Mutating a nanobody against an Asgard lipoyl-binding domain protein

The target is a lipoyl-binding domain-containing protein from the Asgard group: MKRSFRFPENYQYQSTSVWLEDTGRGIFKLGITDYAQHVLDDIISITFPEAGYLIEKDEELVSIDSIEDTLIIMSPIGGKITEINEELRQSPELLNESPYEDGWVLLIEVSSEDDLDQLVDIDEILDQHQDELAESGFADDEDDFDEDSYKDLEDSDSDSDY

The starting binder is a nanobody: QVQLQESGGGLVQAGGSLRLSCAASGNISSIKTMGWYRQAPGKERELVASIINGGMLLYADSVKGRFTISRDNAKNTVYLQMNSLKPEDTAVYYCAASTSLLGFVSLRSVGGWDYWGQGTQVTVSS

Structure prediction before any mutation:
């Protein structure tokens, strides 16, 4: 099965797995992508720093445990953690169900705008990771992407309203 | 051509620690992803840990909290620090490298890796 993963066009990214939304005044909302939650499968817990913590770029930011794997995200930017999504402590499945909405993880007030230079937009993600995104969904699956629009409608919860 | 050489294996008591090293040589500027696999007798080779491009680390559930993967870019060496070792960690440990950007699915498939080391035995006695 080939799956088209939704990447919101107005976000910035660290790889195919982490999104950041500029909320203004140097504060960025961070979460994991539809691709990351799909590959992790059922997420059972997440560990993150407390609000007020001063994180450095490339310091361990979050640890996400699924049944099979643990994903550790190193912070893409240095700054102050201004808010965390406390609901994820009891409802980590929101990361699976709503990765771009209710499944947001934390807010960071960036300390140096130079850190933002390493983030990429959707076009760069799709260009740089085309093979990775093409191979997702199945072990040993067929490589057929003619069904992109069908899977975008079914498997992504972002932009499903109108 | 890339050559991978593992070291640091051996015999250790349960609860002990080992640090595996994987030194890469040859055309190493082409390597984009590195990781560790293991294979116990009679079992399939399984992913243990990998450094995923873009600042992310992936660990198998069976080793989370006990094993740490790291990379020394100056030495082109990847390490696997193994703490709190258990008899079920007994296996041949293989270093792997790819010249391609690998996604989560490809990281779990032995066919997604371009180069493999020859393996180093880790034996954990009870």
């Amino acid at each position: 099965m080939k799956r088209s993963f939704r990447f919101p066009e107005n976000y910035q990214y660290q790889s195919t797995s982490v999104w950041l939304e500029d909320t203004g005044r140097g504060i960025f909302k961070l979460g994991i992508t539809d691709y990351a939650q799909h590959v992790l499968d059922d997420i059972i817990s997440i560990t993150f720093p407390e609000a007020g913590y001063l994180i450095e770029k490339d310091e361990e930011l979050v640890s996400i445990d699924s049944i099979e794997d643990t994903l550790i995200i190193m912070s893409p930017i240095g700054g102050k953690i201004t808010e965390i999504n406390e609901e994820l402590r009891q409802s980590p499945e929101l990361l699976n169900e709503s990765p771009y909405e209710d499944g947001w993880v934390l807010l960071i007030e960036v300390s140096s705008e130079d850190d933002l230079d390493q983030l990429v937009d959707i076009d760069e993600i799709l260009d740089q990771h085309q093979d990775e995104l093409a191979e997702s969904g199945f072990a040993d699956d067929e490589d057929d992407f003619d069904e992109d629009s069908y899977k975008d409608l079914e498997d992504s919860d972002s932009d499903s309203d109108y | 051509q890339v050559q991978l050489q593992e070291s640091g294996g051996g015999l250790v008591q349960a609860g002990g620690s080992l640090r595996l090293s994987c030194a890469a040589s040859g055309n190493i500027s082409s390597i984009k992803t590195m990781g560790w696999y293991r294979q116990a007798p009679g079992k399939e080779r399984e992913l243990v840990a990998s450094i995923i491009n873009g600042g992310m680390l992936l660990y198998a559930d069976s080793v989370k909290g006990r094993f740490t993967i790291s990379r020394d870019n100056a030495k082109n060496t990847v390490y696997l620090q193994m703490n709190s070792l258990k008899p079920e960690d007994t296996a041949v440990y293989y270093c792997a490298a790819s010249t391609s950007l690998l996604g989560f699915v490809s990281l779990r498939s032995v066919g997604g890796w371009d180069y493999w080391g020859q393996g180093t035995q880790v034996t954990v006695s009870s």

Residues are numbered sequentially along each chain, without an antibody numbering scheme. Initially, the binder's CDR2 loop pairs backbone to backbone with the target strand spanning Thr70 to Met74. In CDR3, Phe104 rests against target Ala36, Val39 and Leu71, and Arg108 forms a salt bridge with target Asp69.

All structures and binding effects here are computed estimates that await experimental testing. Each variant is made from, and compared with, the best design so far, called the template.

1. Asn53→Asp in CDR2 gives a large predicted gain. The asparagine has no lasting target contact, whereas the aspartate hydrogen-bonds to target Ser15 through both backbone and side chain. A carboxylate is a good acceptor for a serine hydroxyl, which may explain the gain, although the pose also shifts, bringing binder Leu101 against target Thr16. This variant becomes the template.

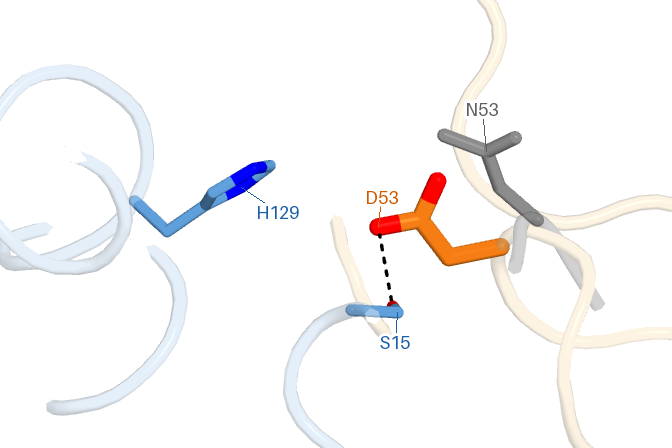
Asn53→Asp near target Ser15 and His129, with the old side chain gray, the new one orange and target residues blue. Throughout, dashed lines are the polar contacts of just the one model drawn; the text follows the consensus of the predictions, so the two can differ.

2. Ile52→Pro in CDR2 is computed to be strongly unfavorable. The isoleucine only grazes target Tyr35 and Val39, yet the variant cannot be placed reliably on the target. Proline lacks an amide hydrogen and restricts the backbone, so it may distort CDR2.

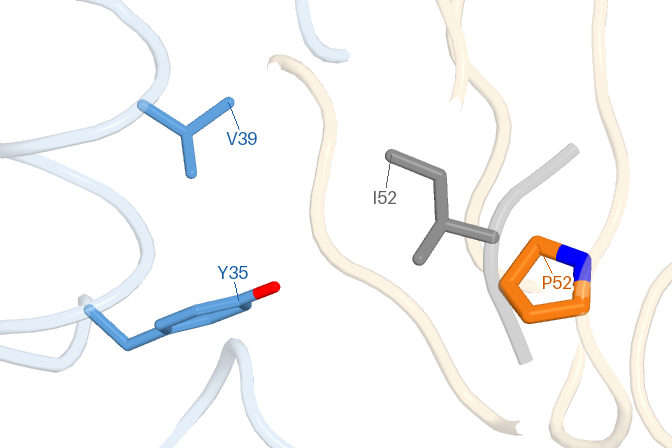
Ile52→Pro with target Tyr35 and Val39.

3. Ser106→Pro in CDR3 brings a predicted gain and is carried forward. Neither residue makes lasting contact with the target, but binder Asp53 gains a hydrogen bond to target His129, and the backbone of binder Gly103 gains one to target His38. Proline may act indirectly, stiffening the loop in a useful shape.

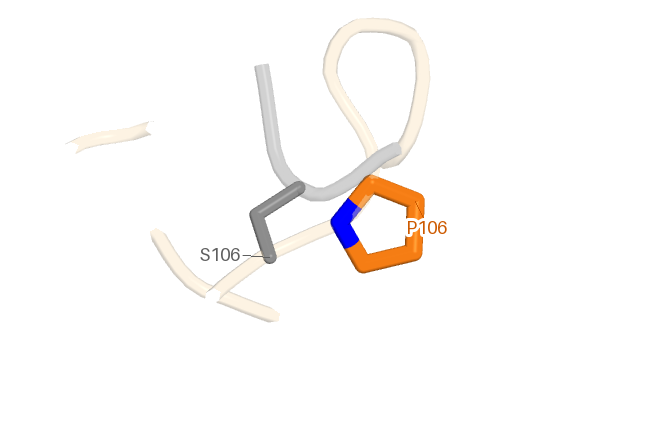
Ser106→Pro, with the old binder laid onto the new pose and no target residue close enough to draw.

4. For Leu58→Val + Ser100→Arg + Leu101→Ala, the predicted loss is large. In CDR2, valine gives up the leucine's packing against target Leu71. In CDR3, arginine keeps contact with target Glu132, but alanine loses the leucine's hold on target Tyr35 and Glu132, and the pose shifts. Shortening the leucines plausibly costs buried surface, though no mutation can be blamed individually.

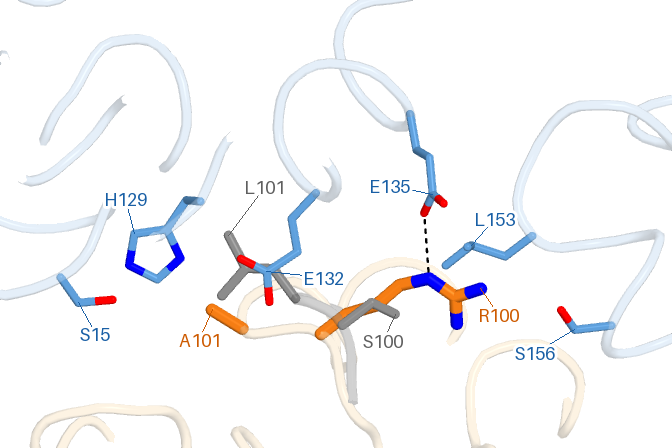
Leu101→Ala and Ser100→Arg near target Ser15, His129 and Glu132, with the old binder laid onto the new pose.

5. Leu57→Glu + Leu102→Glu + Gly103→Ser is computed to be highly unfavorable. Binder position 57 keeps its backbone bond to target Ile72, but positions 102 and 103 lose theirs to target Tyr35 and His38, and the pose moves. Added negative charge may suit this acidic target poorly, or the loop may need glycine's flexibility; the variant cannot distinguish these causes.

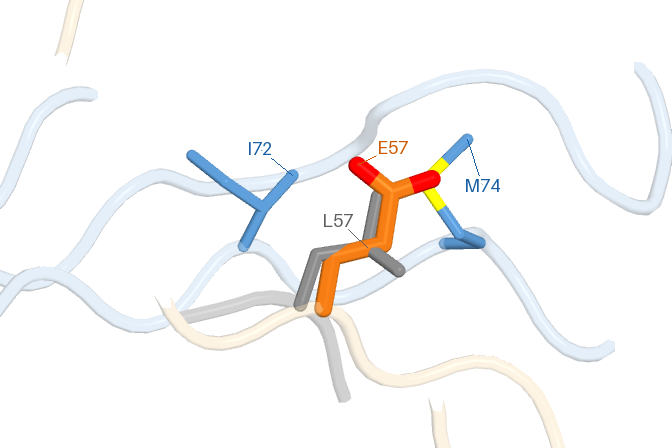
Leu57→Glu beside target Ile72 and Met74.

6. Gly55→Asp in CDR2 is computed to be favorable, giving a new template. Glycine only skims the target, while aspartate hydrogen-bonds to target Ser15 and Ser17. Binder Ile52 also settles against target Val39. Even on an acidic protein, a carboxylate can apparently help where hydroxyl groups are available as partners.

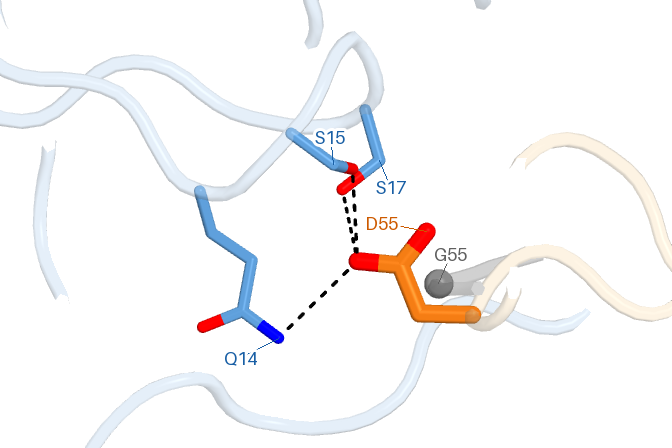
Gly55→Asp with target Gln14, Ser15 and Ser17.

7. A large predicted loss follows Leu57→Val. The backbone bond to target Ile72 survives, but binder Ile52 and Leu58 lose contact with target Val39, and binder Leu101 with target Thr16. The shorter side chain, branched next to the backbone, may alter how CDR2 sits, although the local contacts do not explain so large an effect.

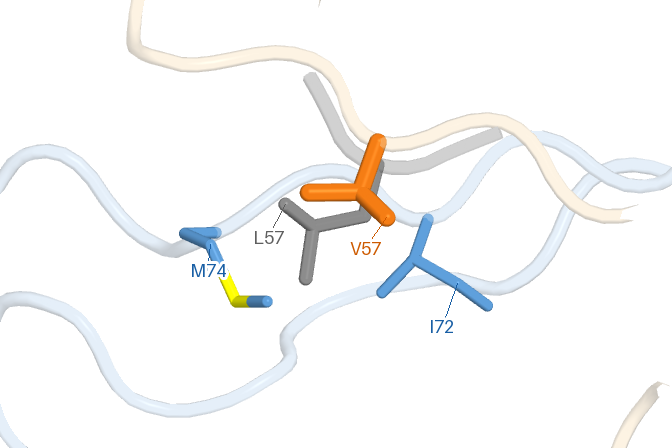
Leu57→Val beside target Ile72 and Met74.

8. Phe104→Leu in CDR3 is computed to be neutral, so the template stays. By now the phenylalanine has no persistent target contact, and leucine merely brushes target Tyr35. The aromatic ring appears dispensable despite its place in the starting interface.

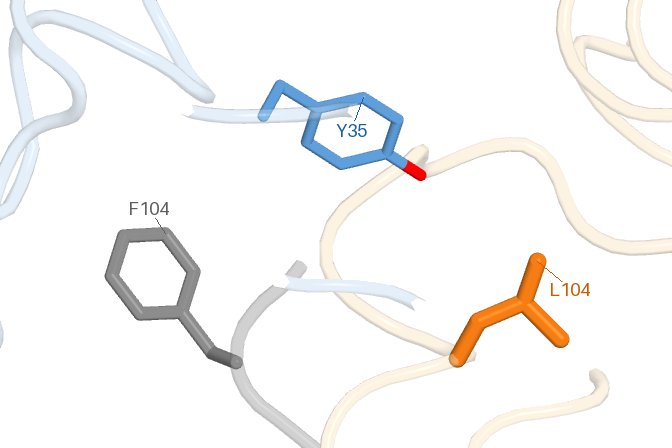
Phe104→Leu near target Tyr35, with the old binder laid onto the new pose.

9. Leu58→Thr + Leu107→Asn + Arg108→Tyr produces a large predicted loss, with no dependable binding pose. In the template, both leucines lie against target Val39, Leu58 also meets target Leu71, and Arg108 forms salt bridges with target Glu68 and Asp69. The variant removes hydrophobic cover and complementary charge together, and either could matter.

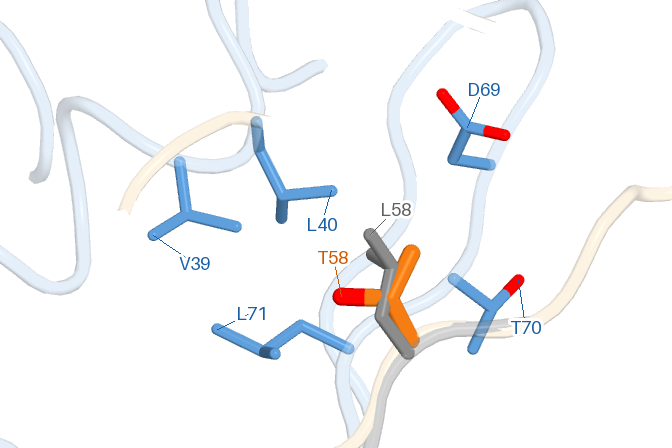
Leu58→Thr near target Val39, Leu40 and Leu71, with the variant laid onto the earlier design's pose.

10. With Leu57→Phe, predicted binding is essentially unchanged, and leucine is retained. The backbone still bonds to target Ile72 and the ring reaches target Met74, while binder Leu107 loses contact with target Val39. This position evidently accommodates a larger hydrophobic residue better than it does valine.

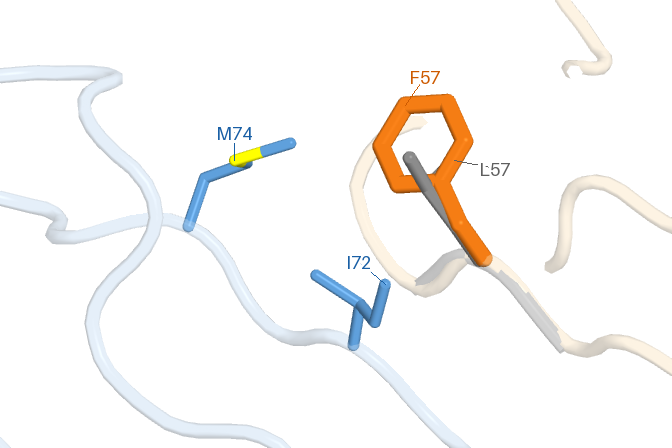
Leu57→Phe beside target Ile72 and Met74.

11. Leu101→Ala + Phe104→Leu + Val105→Asp, all in CDR3, is computed to be strongly unfavorable. Alanine keeps a backbone bond to target Glu132 but loses the leucine's packing against target Thr16, Tyr35 and Glu132. Leu104 meets target Tyr35 and Val39, and Asp105 puts a charge near them. Because Phe104→Leu alone is neutral, suspicion falls on the other two mutations.

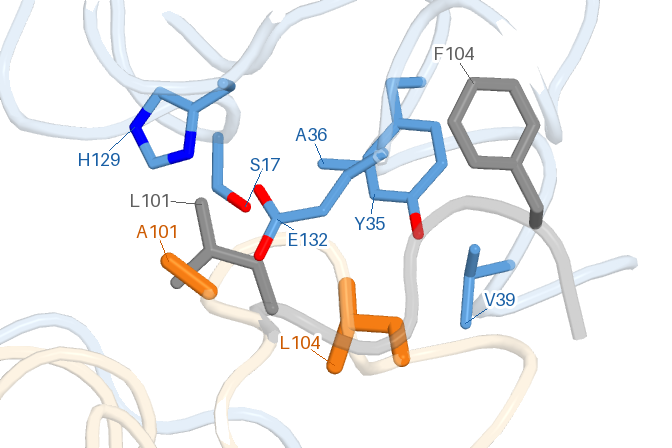
Leu101→Ala and Phe104→Leu near target Tyr35, Val39 and Glu132, with the old binder laid onto the new pose.

12. Lys32→Phe in CDR1 yields neither a predicted gain nor a loss, and is not adopted. Lysine forms a salt bridge with target Glu132 and a hydrogen bond to the backbone of target Gln128. Phenylalanine instead lies against target Tyr35 and His129, so aromatic packing may compensate for the lost polar bonds.

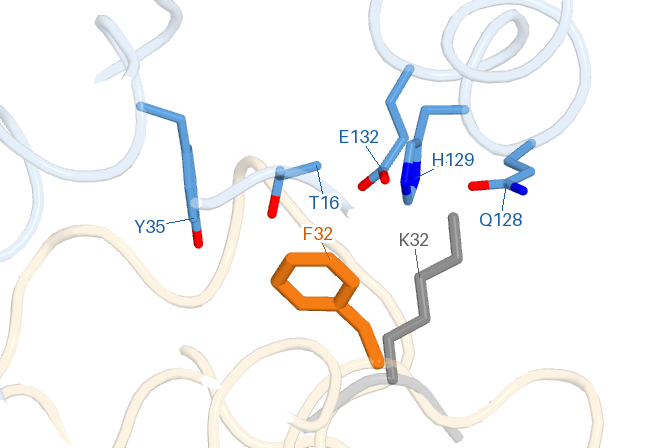
Lys32→Phe among target Tyr35, Gln128, His129 and Glu132.

13. Phe104→Asp makes no appreciable computed difference. Unlike the phenylalanine, the aspartate engages the target's basic N-terminus, touching Lys2 and Arg3 and hydrogen-bonding to the Arg3 backbone. Such peripheral contacts may repay no more than the cost of displacing water. The template is unchanged.

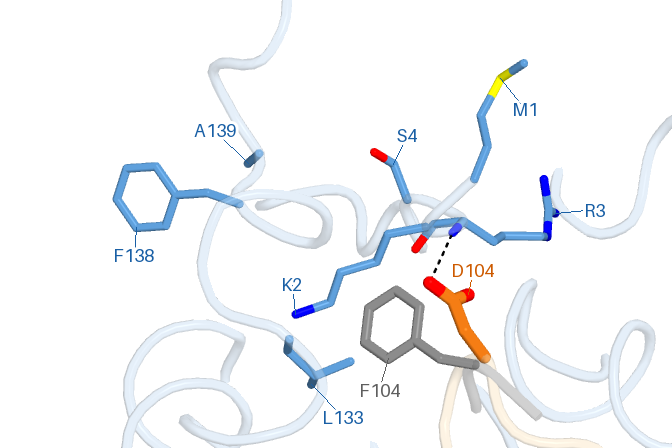
Phe104→Asp near target Lys2 and Arg3.

14. Leu58→Met registers a predicted loss. Methionine keeps contact with target Val39 but trades target Leu71 for Leu40 and Asp69. The pose shifts, and binder Ile52 leaves target Val39. Hydrophobicity alone seems insufficient here: leucine's branched shape probably fits better between the target's helix and strand.

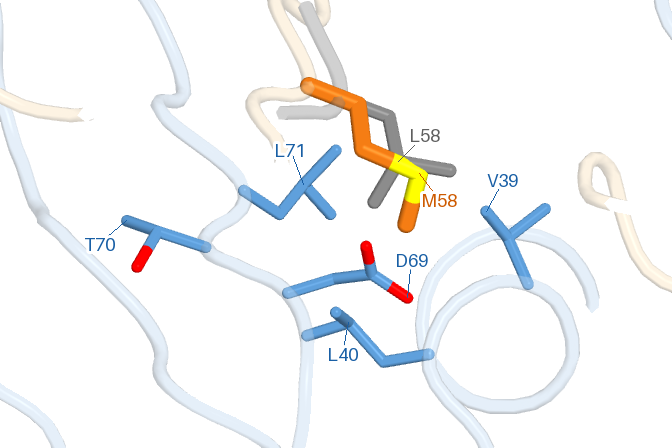
Leu58→Met among target Val39, Leu40, Asp69 and Leu71.

15. Lys32→Ser + Tyr59→Arg + Leu101→Phe is computed to be very unfavorable, and its pose is uncertain. The mutations remove the lysine that pairs with target Glu132, the CDR2 ring that covers target Ile72, and the leucine fitted among target Thr16, Tyr35 and Glu132. Lost contacts or crowding by the new phenylalanine could be responsible.

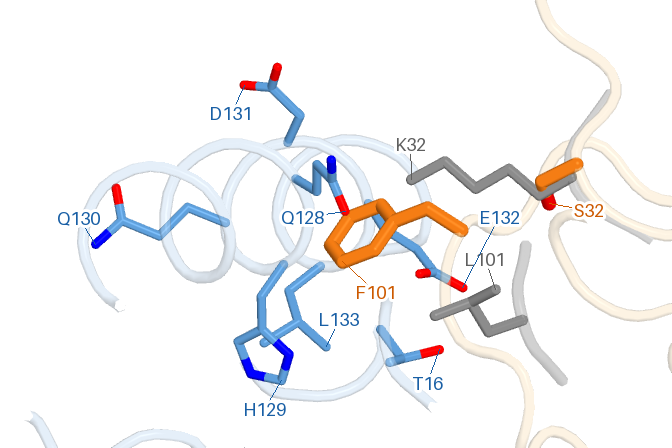
Leu101→Phe and Lys32→Ser near target Thr16, His129 and Glu132, with the variant laid onto the earlier design's pose.

16. Thr33→Val + Leu102→Asn + Ser109→Asp gives a predicted gain, and all three enter the template. Binder positions 33 in CDR1 and 109 in CDR3 have no lasting target contact before or after. Where Leu102 only grazes the target, asparagine hydrogen-bonds to the backbone of target Arg3 and, through its own backbone, to target Glu132. Binder Val105 also meets target Tyr35. Asn102 is the most visible candidate, but the other mutations could help by shaping the loops.

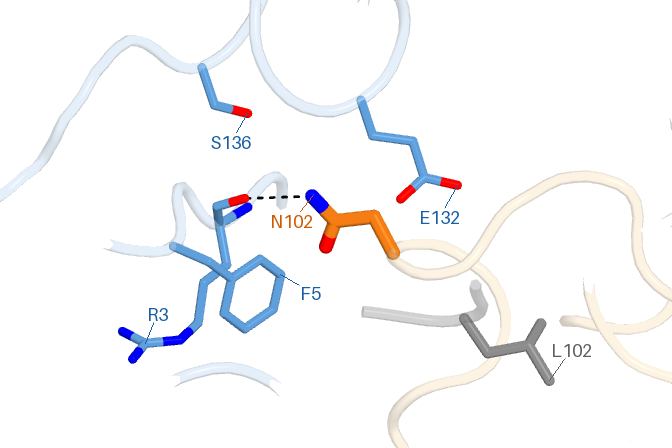
Leu102→Asn near target Arg3, Phe5, Glu132 and Ser136.

17. Thr99→His in CDR3 is computed to be neutral and is not kept. Both residues make only glancing contact with target Glu132, suggesting that this position contributes little directly.

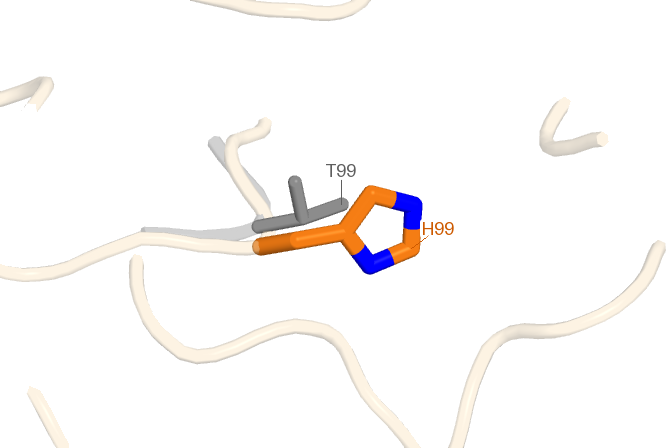
Thr99→His, with no target residue close enough to draw.

The best design is variant 16, which carries Thr33→Val + Asn53→Asp + Gly55→Asp + Leu102→Asn + Ser106→Pro + Ser109→Asp. It has a confidently modelled interface and a large predicted gain over the starting nanobody.

Its sequence is: QVQLQESGGGLVQAGGSLRLSCAASGNISSIKVMGWYRQAPGKERELVASIIDGDMLLYADSVKGRFTISRDNAKNTVYLQMNSLKPEDTAVYYCAASTSLNGFVPLRDVGGWDYWGQGTQVTVSS

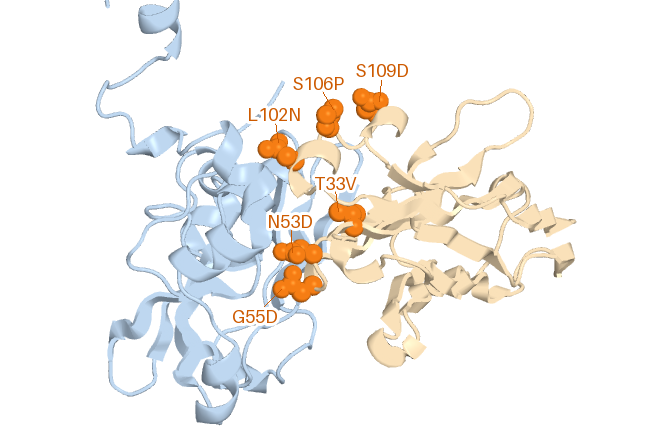
The final complex, with the target pale blue, the binder pale orange and side chains that differ from the start shown as orange spheres.

Against this target, the predictions favor a CDR2 that pairs with the strand from Thr70 to Met74 and places aspartates at binder positions 53 and 55, facing target Ser15, Thr16 and Ser17. Beside these polar anchors, binder Ile52, Met56 and Leu58 cover the largely hydrophobic patch of target Tyr35, Ala36, Val39 and Leu71, while binder Tyr59 covers target Ile72. Leucine is preferred at position 58, and leucine or phenylalanine at 57.

In CDR3, the predictions favor proline at 106 and support keeping Leu101 against target Tyr35 and Glu132, Asn102 near target Arg3, and Arg108 opposite target Glu68 and Asp69, although the evidence for these last three comes from combined mutations. Binder positions 32, 99 and 104 tolerate the single substitutions tried. The computed results argue against proline at 52, valine at 57, methionine at 58, and combinations that shorten the interface leucines or strip away hydrophobic and charged contacts together.